# Questions on a nanobody for a PqqD family protein

The target is a PqqD family protein from Sphingomonas.

Target sequence: MTIRQAAIGPDTIVVRNPDMPATCVDEELVILNVETGRYVGLDSIGRRIWDAIEMPTRVGDLCTSLAREFRGDAAAVEEDTTAFLHELAREALIGIQA

Starting nanobody and first baseline, numbered sequentially along the chain: QVQLQESGGGLVQAGGSLRLSCAASGNTSRIAVMGWYRQAPGKERELVASILRTGLTNYADSVKGRFTISRDNAKNTVYLQMNSLKPEDTAVYYCAAKRSNGFYYIDGDESDYDYWGQGTQVTVSS

Backbone model:
Amino acid sequence: MTIRQAAIGPDTIVVRNPDMPATCVDEELVILNVETGRYVGLDSIGRRIWDAIEMPTRVGDLCTSLAREFRGDAAAVEEDTTAFLHELAREALIGIQA
Amino acid sequence: QVQLQESGGGLVQAGGSLRLSCAASGNTSRIAVMGWYRQAPGKERELVASILRTGLTNYADSVKGRFTISRDNAKNTVYLQMNSLKPEDTAVYYCAAKRSNGFYYIDGDESDYDYWGQGTQVTVSS
């Protein structure tokens, strides 16, 4: 399932790890990484992405949808989304298929 | 890039108060966490206080009840009100920030912060 350090590009498929407990705190999502014992926060945009990747999702499609939804600069959305997904992968919070 | 500028340091007598400010400039959207660290001569840098964009705060035990962190999200500025100062509080105080890309650690350690200020000296005389 997990390929650590894999590059994330438009054709990469990501899906969230269902085994990590999460709860809302002050309108954001708090996730306990049970492997490291650390708490991770997701802001409103991070939570939106987390919800969107409950099922296997192509990163290119995700970024296009987010850029349209938030009326954001496409390059900036792709950069931020990719960095966010790398953070999740580093914490084993998502699975990545190259 | 984010640049952090501390101000408000100086010399104060024990029992006195100081208020530190840290203003963020540059690409300041989505700064999720801001905080203060300090380093006394011969010691490792340590957390003093941190505050999330949501207002949730964290304090070192040595400053609880004496220091208050706050932030103005519109100005991307964090403040540290330091009361009942002791000679042991003498240190260089550094502002730090983590820019969110949607993800941040709730109780991040020093290595989780992306940006650091140059520091401001606080000296508490007895």
């Amino acid at each position: 399932m997990t390929i650590r350090q894999a590059a994330i590009g438009p054709d990469t498929i990501v899906v969230r790890n269902p085994d990590m407990p999460a709860t809302c705190v002050d309108e954001e999502l708090v996730i306990l990484n049970v492997e490291t014992g650390r708490y991770v926060g997701l802001d409103s945009i991070g939570r939106r992405i987390w919800d969107a990747i409950e099922m296997p999702t192509r990163v290119g499609d995700l970024c296009t949808s987010l850029a349209r939804e938030f009326r954001g600069d496409a390059a900036a959305v792709e950069e931020d989304t990719t960095a966010f997904l790398h953070e999740l992968a580093r914490e084993a919070l998502i699975g990545i298929q190259a | 890039q984010v640049q952090l500028q501390e101000s408000g340091g100086g010399l104060v007598q024990a029992g006195g108060s100081l208020r530190l400010s840290c203003a963020a400039s540059g690409n300041t959207s989505r700064i999720a966490v801001m905080g203060w660290y300090r380093q006394a001569p011969g010691k490792e840098r340590e957390l003093v206080a941190s505050i999330l964009r949501t207002g949730l705060t964290n304090y070192a035990d040595s400053v609880k009840g004496r220091f208050t962190i706050s932030r103005d999200n519109a100005k991307n500025t964090v403040y540290l009100q330091m009361n009942s100062l002791k000679p042991e509080d003498t240190a260089v105080y550094y502002c730090a920030a983590k820019r969110s890309n949607g993800f941040y650690y709730i109780d991040g350690d020093e290595s989780d912060y992306d940006y650091w200020g140059q520091g401001t000296q606080v000296t508490v005389s007895s």

Every verdict on binding below is computed, drawn from modelled structures of the complex and how well their interfaces rate; nothing here was measured.

## 1. Y104R

Problem: In the baseline, the binder's Y104, in CDR3, hydrogen-bonds to the target's E28, packs on G41 and shares a backbone-to-backbone hydrogen bond with G41. The candidate carries Y104R. Is this substitution deleterious to binding of the target?

Solution: Yes, it is predicted to be deleterious, and the baseline stands. The model finds no settled placement for the new complex, so R104's contacts can't be read. A likely reason is that arginine, though its charge could suit E28, gives up the aromatic ring that lay against G41.

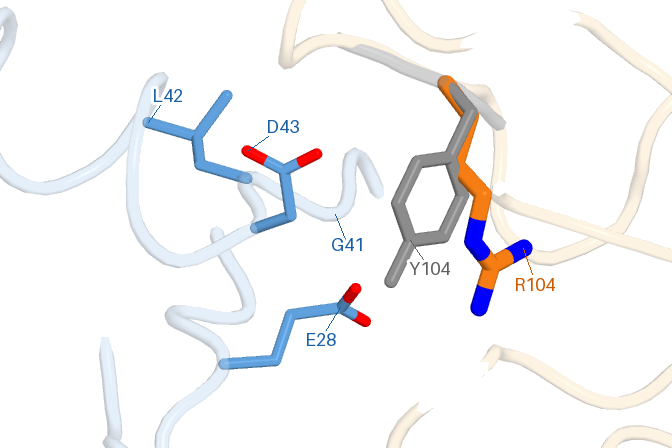
Close-up of Y104R, with the old side chain gray, the new one orange and the target's E28, G41, L42 and D43 blue. The close-ups each come from a single predicted structure, whose polar contacts are dashed; only those that persist from model to model count as bonds in the text.

## 2. S29F and T54V

Problem: S29, in the binder's CDR1, has no steady contact with the target. T54, in CDR2, packs on the target's E28. Suppose S29F and T54V were present together. Would this binder become a poorer binder of the target?

Solution: No, a better one, by prediction, and this candidate becomes the baseline. V54 now packs on V25 as well as E28, while F29 still finds no steady partner. Elsewhere, the binder's R53 gains a salt bridge with E27, S100 packs on D43 and Y104 reaches L42. Valine's nonpolar side chain plausibly suits V25 better than threonine's, but the two substitutions came together and their shares are unknown.

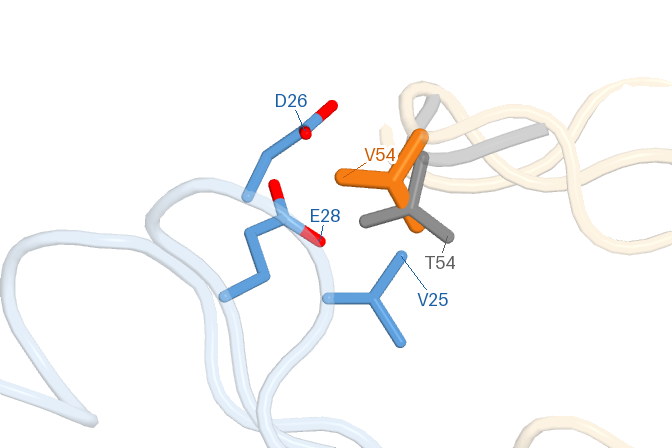
Close-up of T54V beside the target's V25, D26 and E28, with the old binder laid onto the new pose.

## 3. Y104D and D107S

Problem: Both substitutions fall in CDR3. Y104 hydrogen-bonds to the target's E28, packs on G41 and L42, and pairs backbone to backbone with G41. D107 holds a salt bridge with the target's R38. I'm worried that Y104D with D107S might wreck binding. Should I be?

Solution: Yes; binding is predicted to worsen greatly, and the baseline is kept. No reliable pose emerges, so the new contacts are unknown. Charge offers a reasonable explanation: D104 would bring a negative group towards the acidic E28, while S107 cannot keep the salt bridge with R38. The pair was not separated, so neither can be blamed alone.

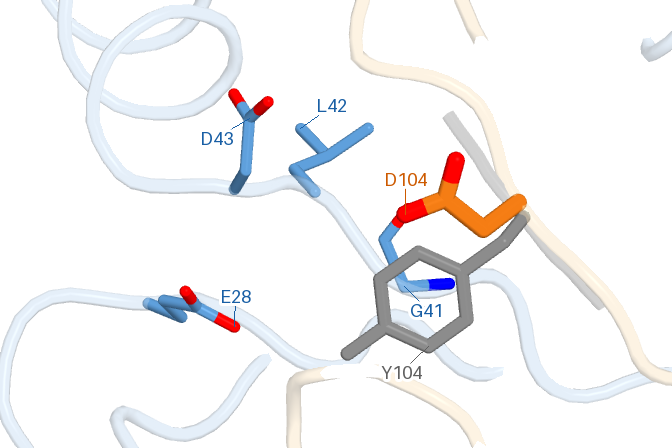
Close-up of Y104D with the target's E28, G41, L42 and D43.

## 4. R30K, L56Y and G102A

Problem: The binder's R30, in CDR1, forms a salt bridge with the target's D43 and packs on I45. L56, in CDR2, only grazes V25 and V30. G102, in CDR3, shares a backbone-to-backbone hydrogen bond with D43. What's the verdict on R30K, L56Y and G102A together?

Solution: Unfavourable, with much weaker binding predicted; the baseline doesn't change. The model can't place this complex with confidence. R30K keeps the positive charge, so charge loss is not an obvious culprit. Added bulk at positions 56 and 102 may be harder to fit, but nothing here isolates any of the three.

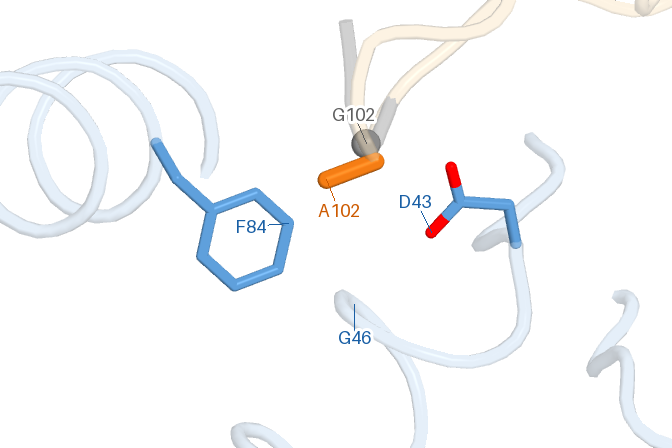
Close-up of G102A with the target's D43, G46 and F84.

## 5. F103E

Problem: F103, in the binder's CDR3, packs on a broad patch of the target: V40, L42, F84, E87, L88 and E91. The candidate replaces this aromatic ring with a shorter, negatively charged side chain. Is F103E deleterious to binding of the target?

Solution: Yes, strongly deleterious by prediction, and the baseline holds. The complex loses its confident pose. As this is a single substitution, the effect belongs to position 103. The probable reason is that glutamate puts a negative charge where the target offers nonpolar side chains alongside the acidic E87 and E91.

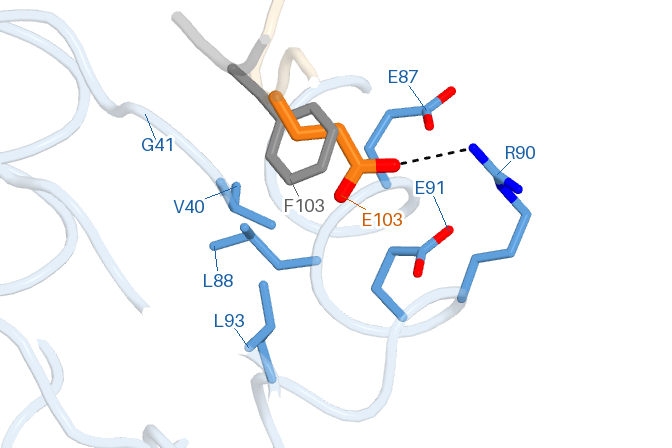
Close-up of F103E with the target's V40, G41, E87, L88, R90, E91 and L93.

## 6. L52D, F103T and Y105W

Problem: L52, in the binder's CDR2, has no steady target contact. In CDR3, F103 covers V40, L42, F84, E87, L88 and E91, while Y105 packs on R38, V40 and E91 and hydrogen-bonds to E91. Suppose L52D, F103T and Y105W were all present. Would this binder become a poorer binder of the target?

Solution: Yes, a far poorer one, according to the model, so the baseline remains in place. No trustworthy pose is available to show new contacts. Threonine is much smaller than phenylalanine and could hardly cover the same nonpolar patch, which may contribute. The separate effects of L52D and Y105W can't be told from this candidate.

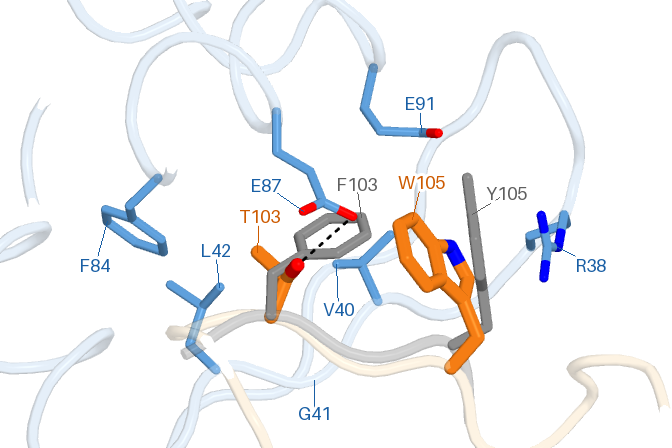
Close-up of F103T and Y105W with the target's R38, V40, G41, L42, F84, E87 and E91.

## 7. Y104F

Problem: Y104, in CDR3, still hydrogen-bonds to the target's E28, packs on G41 and L42, and pairs with G41 through the backbone. Phenylalanine keeps the ring but drops the hydroxyl group. I'm worried that Y104F might wreck binding. Should I be?

Solution: No, it is predicted to enhance it, and the candidate becomes the new baseline. F104 loses the hydrogen bond to E28 but keeps the backbone pairing and its packing on G41 and L42, and now also packs on D43. The less polar ring seems to suit this spot better, enough to outweigh the lost hydrogen bond.

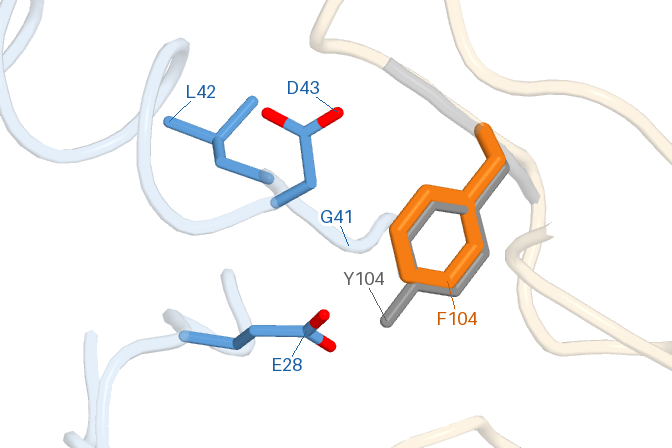
Close-up of Y104F with the target's E28, G41, L42 and D43.

## 8. V54S, F104W and I106F

Problem: The binder's V54, in CDR2, packs on the target's V25 and E28. F104, in CDR3, packs on G41, L42 and D43 and pairs with G41's backbone. I106, also in CDR3, packs on V30, Y39, V40 and G41 and pairs with Y39's backbone. What's the verdict on V54S, F104W and I106F together?

Solution: Unfavourable, with far weaker binding expected; the baseline is unchanged. The pose is not confident, so contacts say nothing about the cause. Serine is smaller and more polar than valine, and tryptophan is bulkier than phenylalanine; either change could disturb the fit, but the candidate doesn't separate them.

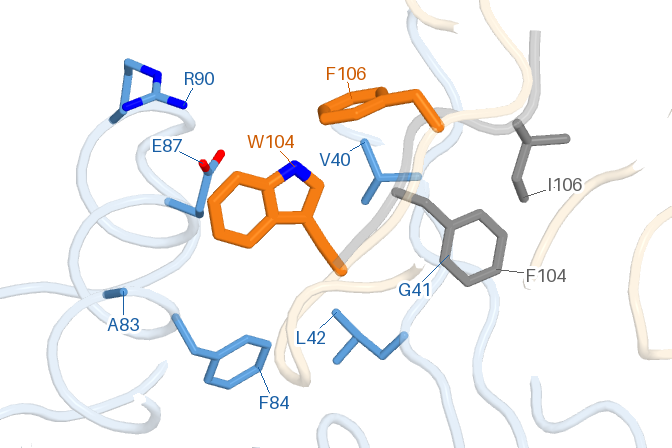
Close-up of I106F and F104W, laid onto the earlier design's pose, with the target's V40, G41, L42, A83, F84, E87 and R90.

## 9. L52F

Problem: L52, in the binder's CDR2, makes no steady contact with the target. The candidate exchanges this nonpolar side chain for a larger, aromatic one. Is L52F deleterious to binding of the target?

Solution: Yes, markedly deleterious by prediction, and the baseline is retained. F52 makes no steady target contact either, so the interface doesn't explain the drop. The larger ring might disturb the binder's own packing, but that is only a guess.

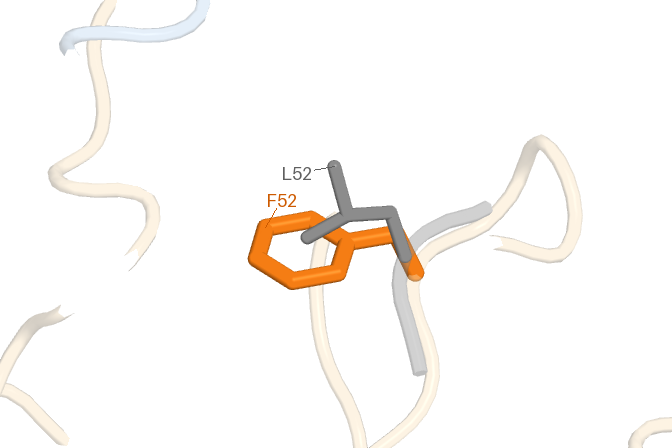
Close-up of L52F, where no target residue is close enough to be drawn.

## 10. L56I and I106F

Problem: L56, in the binder's CDR2, packs on the target's V25. I106, in CDR3, packs on V30, Y39, V40 and G41 and shares a backbone-to-backbone hydrogen bond with Y39. Suppose L56I and I106F were present. Would this binder become a poorer binder of the target?

Solution: Yes, a much poorer one, the prediction says, and the baseline stays put. I56 loses the steady contact with V25. F106 packs on the same target residues as I106, but its backbone pairing with Y39 is no longer seen. These losses may matter, though the candidate can't say which substitution does the harm.

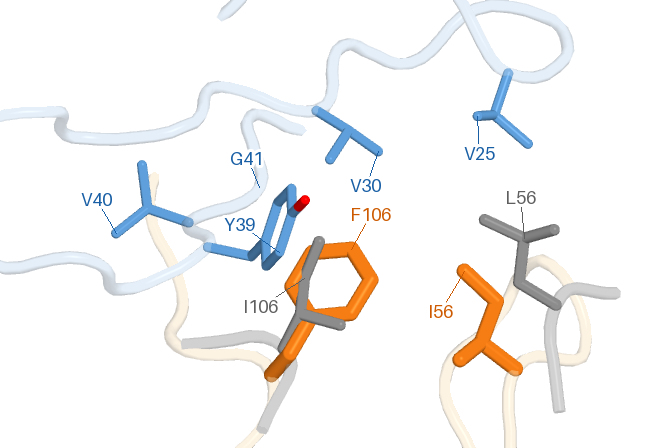
Close-up of I106F and L56I with the target's V25, V30, Y39, V40 and G41.

## 11. L52F, K98A and I106F

Problem: In the binder, L52 (CDR2) and K98 (CDR3) lack steady target contacts. I106, in CDR3, packs on V30, Y39, V40 and G41 and pairs with Y39's backbone. I'm worried that L52F, K98A and I106F together might wreck binding. Should I be?

Solution: No, the combination is predicted to improve it, and it becomes the baseline. F106 keeps its packing but again lacks the backbone pairing with Y39, so that loss is evidently tolerable here. Positions 52 and 98 still touch nothing steadily. F29 now packs on I45 and R53 on E28, while S100 loses its hydrogen bond to D43. L52F fared badly alone, so its effect seems to depend on its companions; the contacts don't show how.

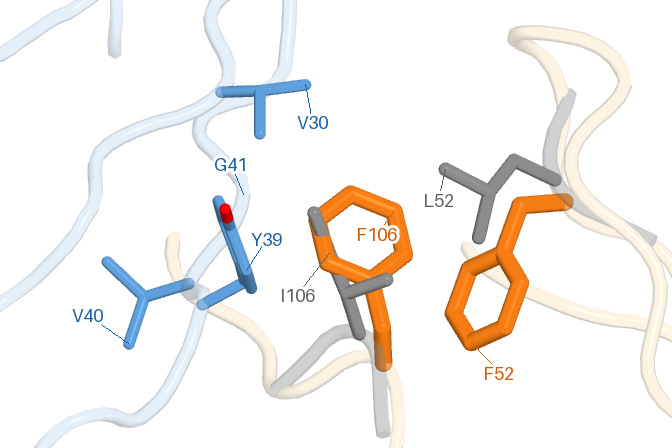
Close-up of I106F and L52F with the target's V30, Y39, V40 and G41.

## 12. R53S, G102A and F104D

Problem: R53, in the binder's CDR2, packs on the target's E28 and forms a salt bridge with it. In CDR3, G102 pairs backbone to backbone with D43, and F104 packs on G41, L42 and D43 while pairing with G41's backbone. What's the verdict on R53S, G102A and F104D?

Solution: Unfavourable, with binding predicted to be far weaker; the baseline is not replaced. The model reaches no confident pose. Charge is a plausible factor: serine can't form R53's salt bridge, and D104 adds a negative group near the target's acidic D43. The contribution of each substitution remains open.

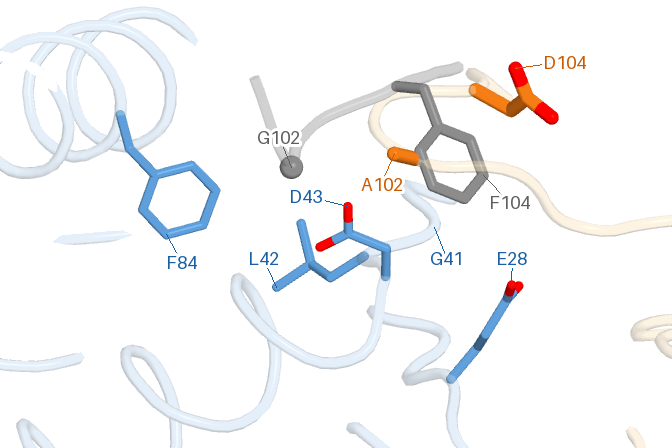
Close-up of F104D and G102A with the target's E28, G41, L42, D43 and F84.

## 13. F103G and F104R

Problem: These neighbours in the binder's CDR3 both present aromatic rings. F103 packs on V40, L42, F84, E87, L88 and E91; F104 packs on G41, L42 and D43 and pairs with G41's backbone. Is F103G with F104R deleterious to binding of the target?

Solution: Yes, severely deleterious by prediction, and the baseline survives. No confident pose is found. Glycine has no side chain to cover the patch F103 occupied, and arginine trades the second ring for a charged chain. Loss of nonpolar packing is the likely theme, without a way to divide the blame.

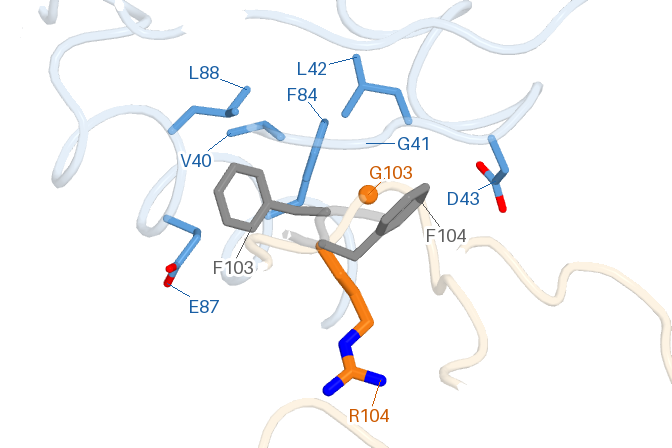
Close-up of F103G and F104R with the target's V40, G41, L42, D43, F84, E87 and L88.

## 14. A32K

Problem: A32, in the binder's CDR1, has no steady contact with the target. Lysine would add a long, positively charged side chain. Suppose A32K were present. Would this binder become a poorer binder of the target?

Solution: No, a better one, by prediction, and it becomes the baseline. K32 makes no steady contact itself. Elsewhere, V54 now packs on V30 as well, and S100 hydrogen-bonds to D43 and packs on it. A positive charge may generally favor a target surface bearing E28 and D43, but the contacts don't establish that.

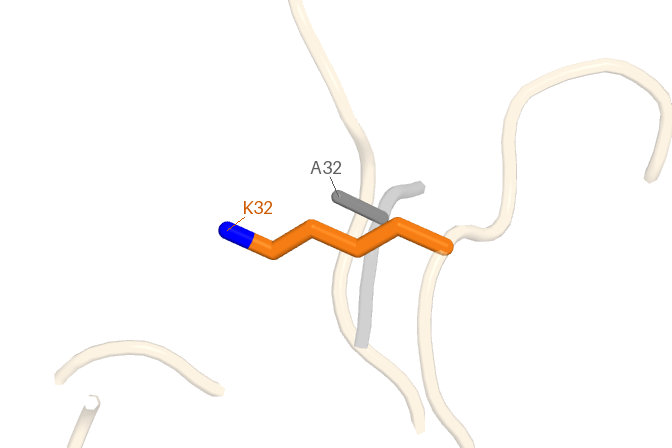
Close-up of A32K, where no target residue is close enough to be drawn.

## 15. F29T, G102N and F104Y

Problem: F29, in the binder's CDR1, packs on the target's I45. In CDR3, G102 makes backbone hydrogen bonds with D43, and F104 packs on G41, L42 and D43 and pairs with G41's backbone. I'm worried that F29T, G102N and F104Y might wreck binding. Should I be?

Solution: Yes; binding is predicted to worsen greatly, and the baseline carries on. T29 loses I45. N102 keeps the backbone bonds and packs on D43, I45 and F84, while Y104 regains the hydrogen bond to E28. Yet R30 loses both its salt bridge with D43 and its packing on I45, and R53 no longer packs on E28. The new contacts apparently don't compensate, though the responsible substitution is unclear.

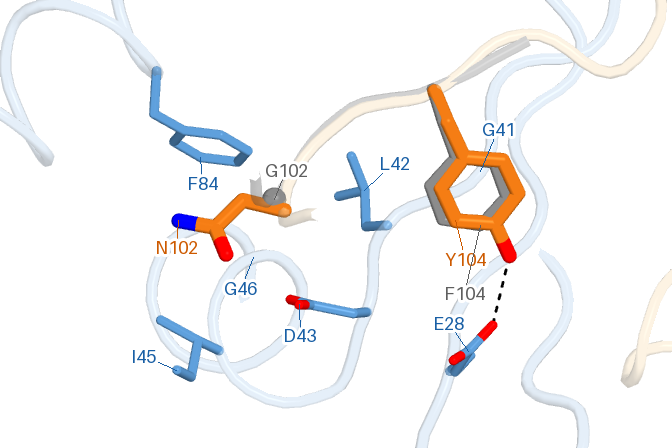
Close-up of G102N and F104Y with the target's E28, G41, L42, D43, I45, G46 and F84.

## 16. Y105K

Problem: Y105, in the binder's CDR3, packs on the target's R38, V40 and E91 and hydrogen-bonds to E91. Lysine would replace its ring with a flexible, positively charged chain. What's the verdict on Y105K?

Solution: Unfavourable, with much weaker binding predicted; the baseline persists. K105 does form a salt bridge with E91, but the packing on R38 and V40 is gone. The likely lesson is that one charge pairing doesn't replace the tyrosine's broader contact, especially with the positive R38 nearby.

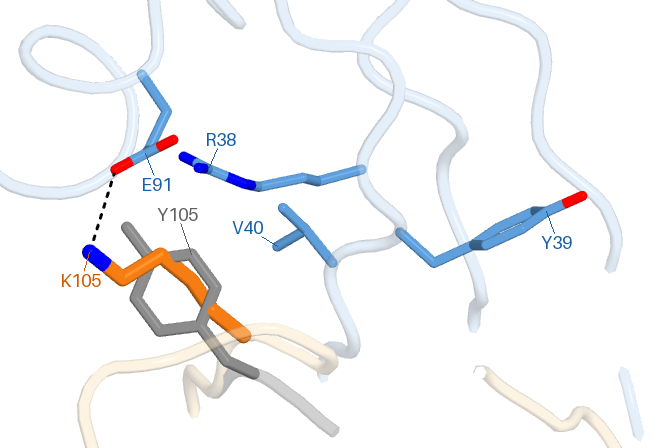
Close-up of Y105K with the target's R38, Y39, V40 and E91.

## 17. F104W

Problem: F104, in the binder's CDR3, packs on the target's G41, L42 and D43 and pairs with G41's backbone. Tryptophan is also aromatic, but larger. Is F104W, on its own, deleterious to binding of the target?

Solution: Yes, highly deleterious by prediction, so the baseline keeps its place. The model has no confident pose to offer. Since tryptophan preserves aromatic character, its extra size is the likelier problem.

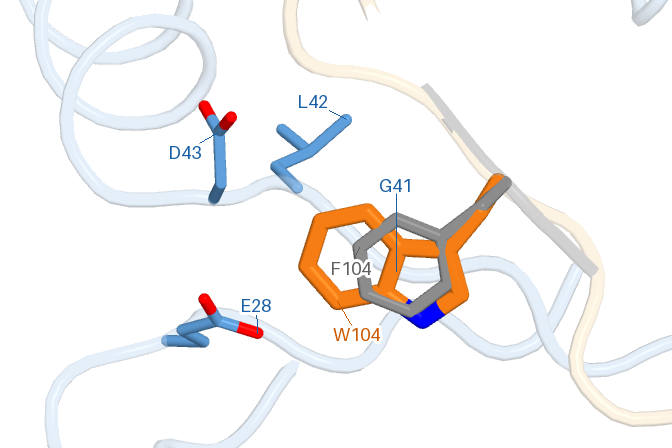
Close-up of F104W with the target's E28, G41, L42 and D43.

## 18. R30K, R53P and F106N

Problem: The binder's R30, in CDR1, forms a salt bridge with D43 and packs on I45. R53, in CDR2, packs on E28 and forms a salt bridge with it. F106, in CDR3, packs on V30, Y39, V40 and G41. Suppose R30K, R53P and F106N were present. Would this binder become a poorer binder of the target?

Solution: Yes, a far poorer one, by prediction, and the baseline is again retained. The binder shifts on the target: K30 and P53 lose steady contact, and N106 packs only on V40. K32 gains a salt bridge with E28, while F52 and L56 pack on Y39, but F29, V54 and G102 lose contacts. The small, polar N106 probably fills the nonpolar site poorly, though the three effects can't be separated.

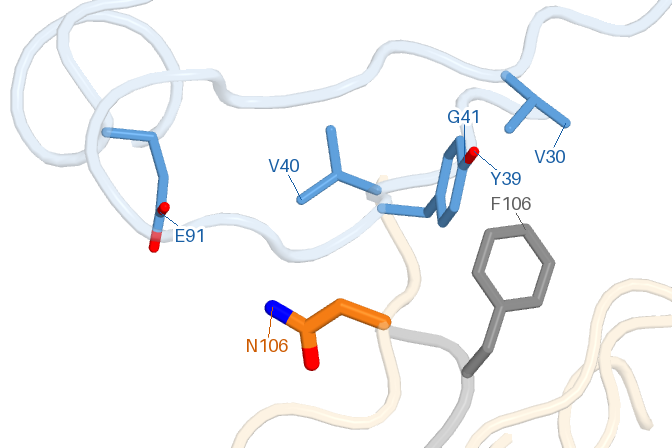
Close-up of F106N with the target's V30, Y39, V40, G41 and E91.

## The overall best design

The best design is the baseline set by A32K, predicted to bind far better than the start. It carries S29F, A32K, L52F, T54V, K98A, Y104F and I106F.

Final sequence: QVQLQESGGGLVQAGGSLRLSCAASGNTFRIKVMGWYRQAPGKERELVASIFRVGLTNYADSVKGRFTISRDNAKNTVYLQMNSLKPEDTAVYYCAAARSNGFFYFDGDESDYDYWGQGTQVTVSS

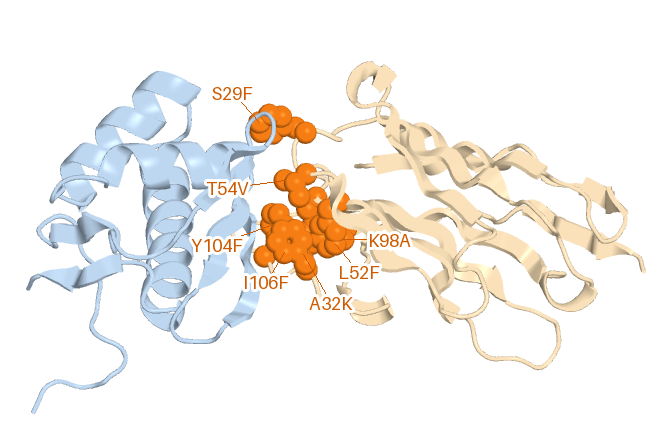
The whole final complex, with the target pale blue, the binder pale orange and the side chains that differ from the start shown as orange spheres.

## What this target wants from a binder

The predictions favor a CDR3 rich in aromatic side chains. Position 103 wants phenylalanine over the target's V40, L42, F84 and L88; glutamate alone is heavily penalized. Position 104 favors phenylalanine over tyrosine, while arginine and the larger tryptophan each fare worse alone. Position 105 favors tyrosine, whose packing lysine's salt bridge with E91 doesn't replace. At 106, a large nonpolar side chain looks suitable, but phenylalanine succeeded only alongside L52F and K98A.

Around this core, charge pairing seems worth keeping: the binder's R30 with D43, R53 with E28, and D107 with R38. Glycine at 102 and valine at 54 also look sensible. Support for all these positions comes from combined substitutions, so it is tentative.

The predictions advise against placing acidic groups near E28, D43, E87 or E91, or small or polar side chains on the nonpolar patch. They also urge care away from the contacts: A32K helps without touching the target steadily, and L52F hurts alone yet belongs to a favorable combination.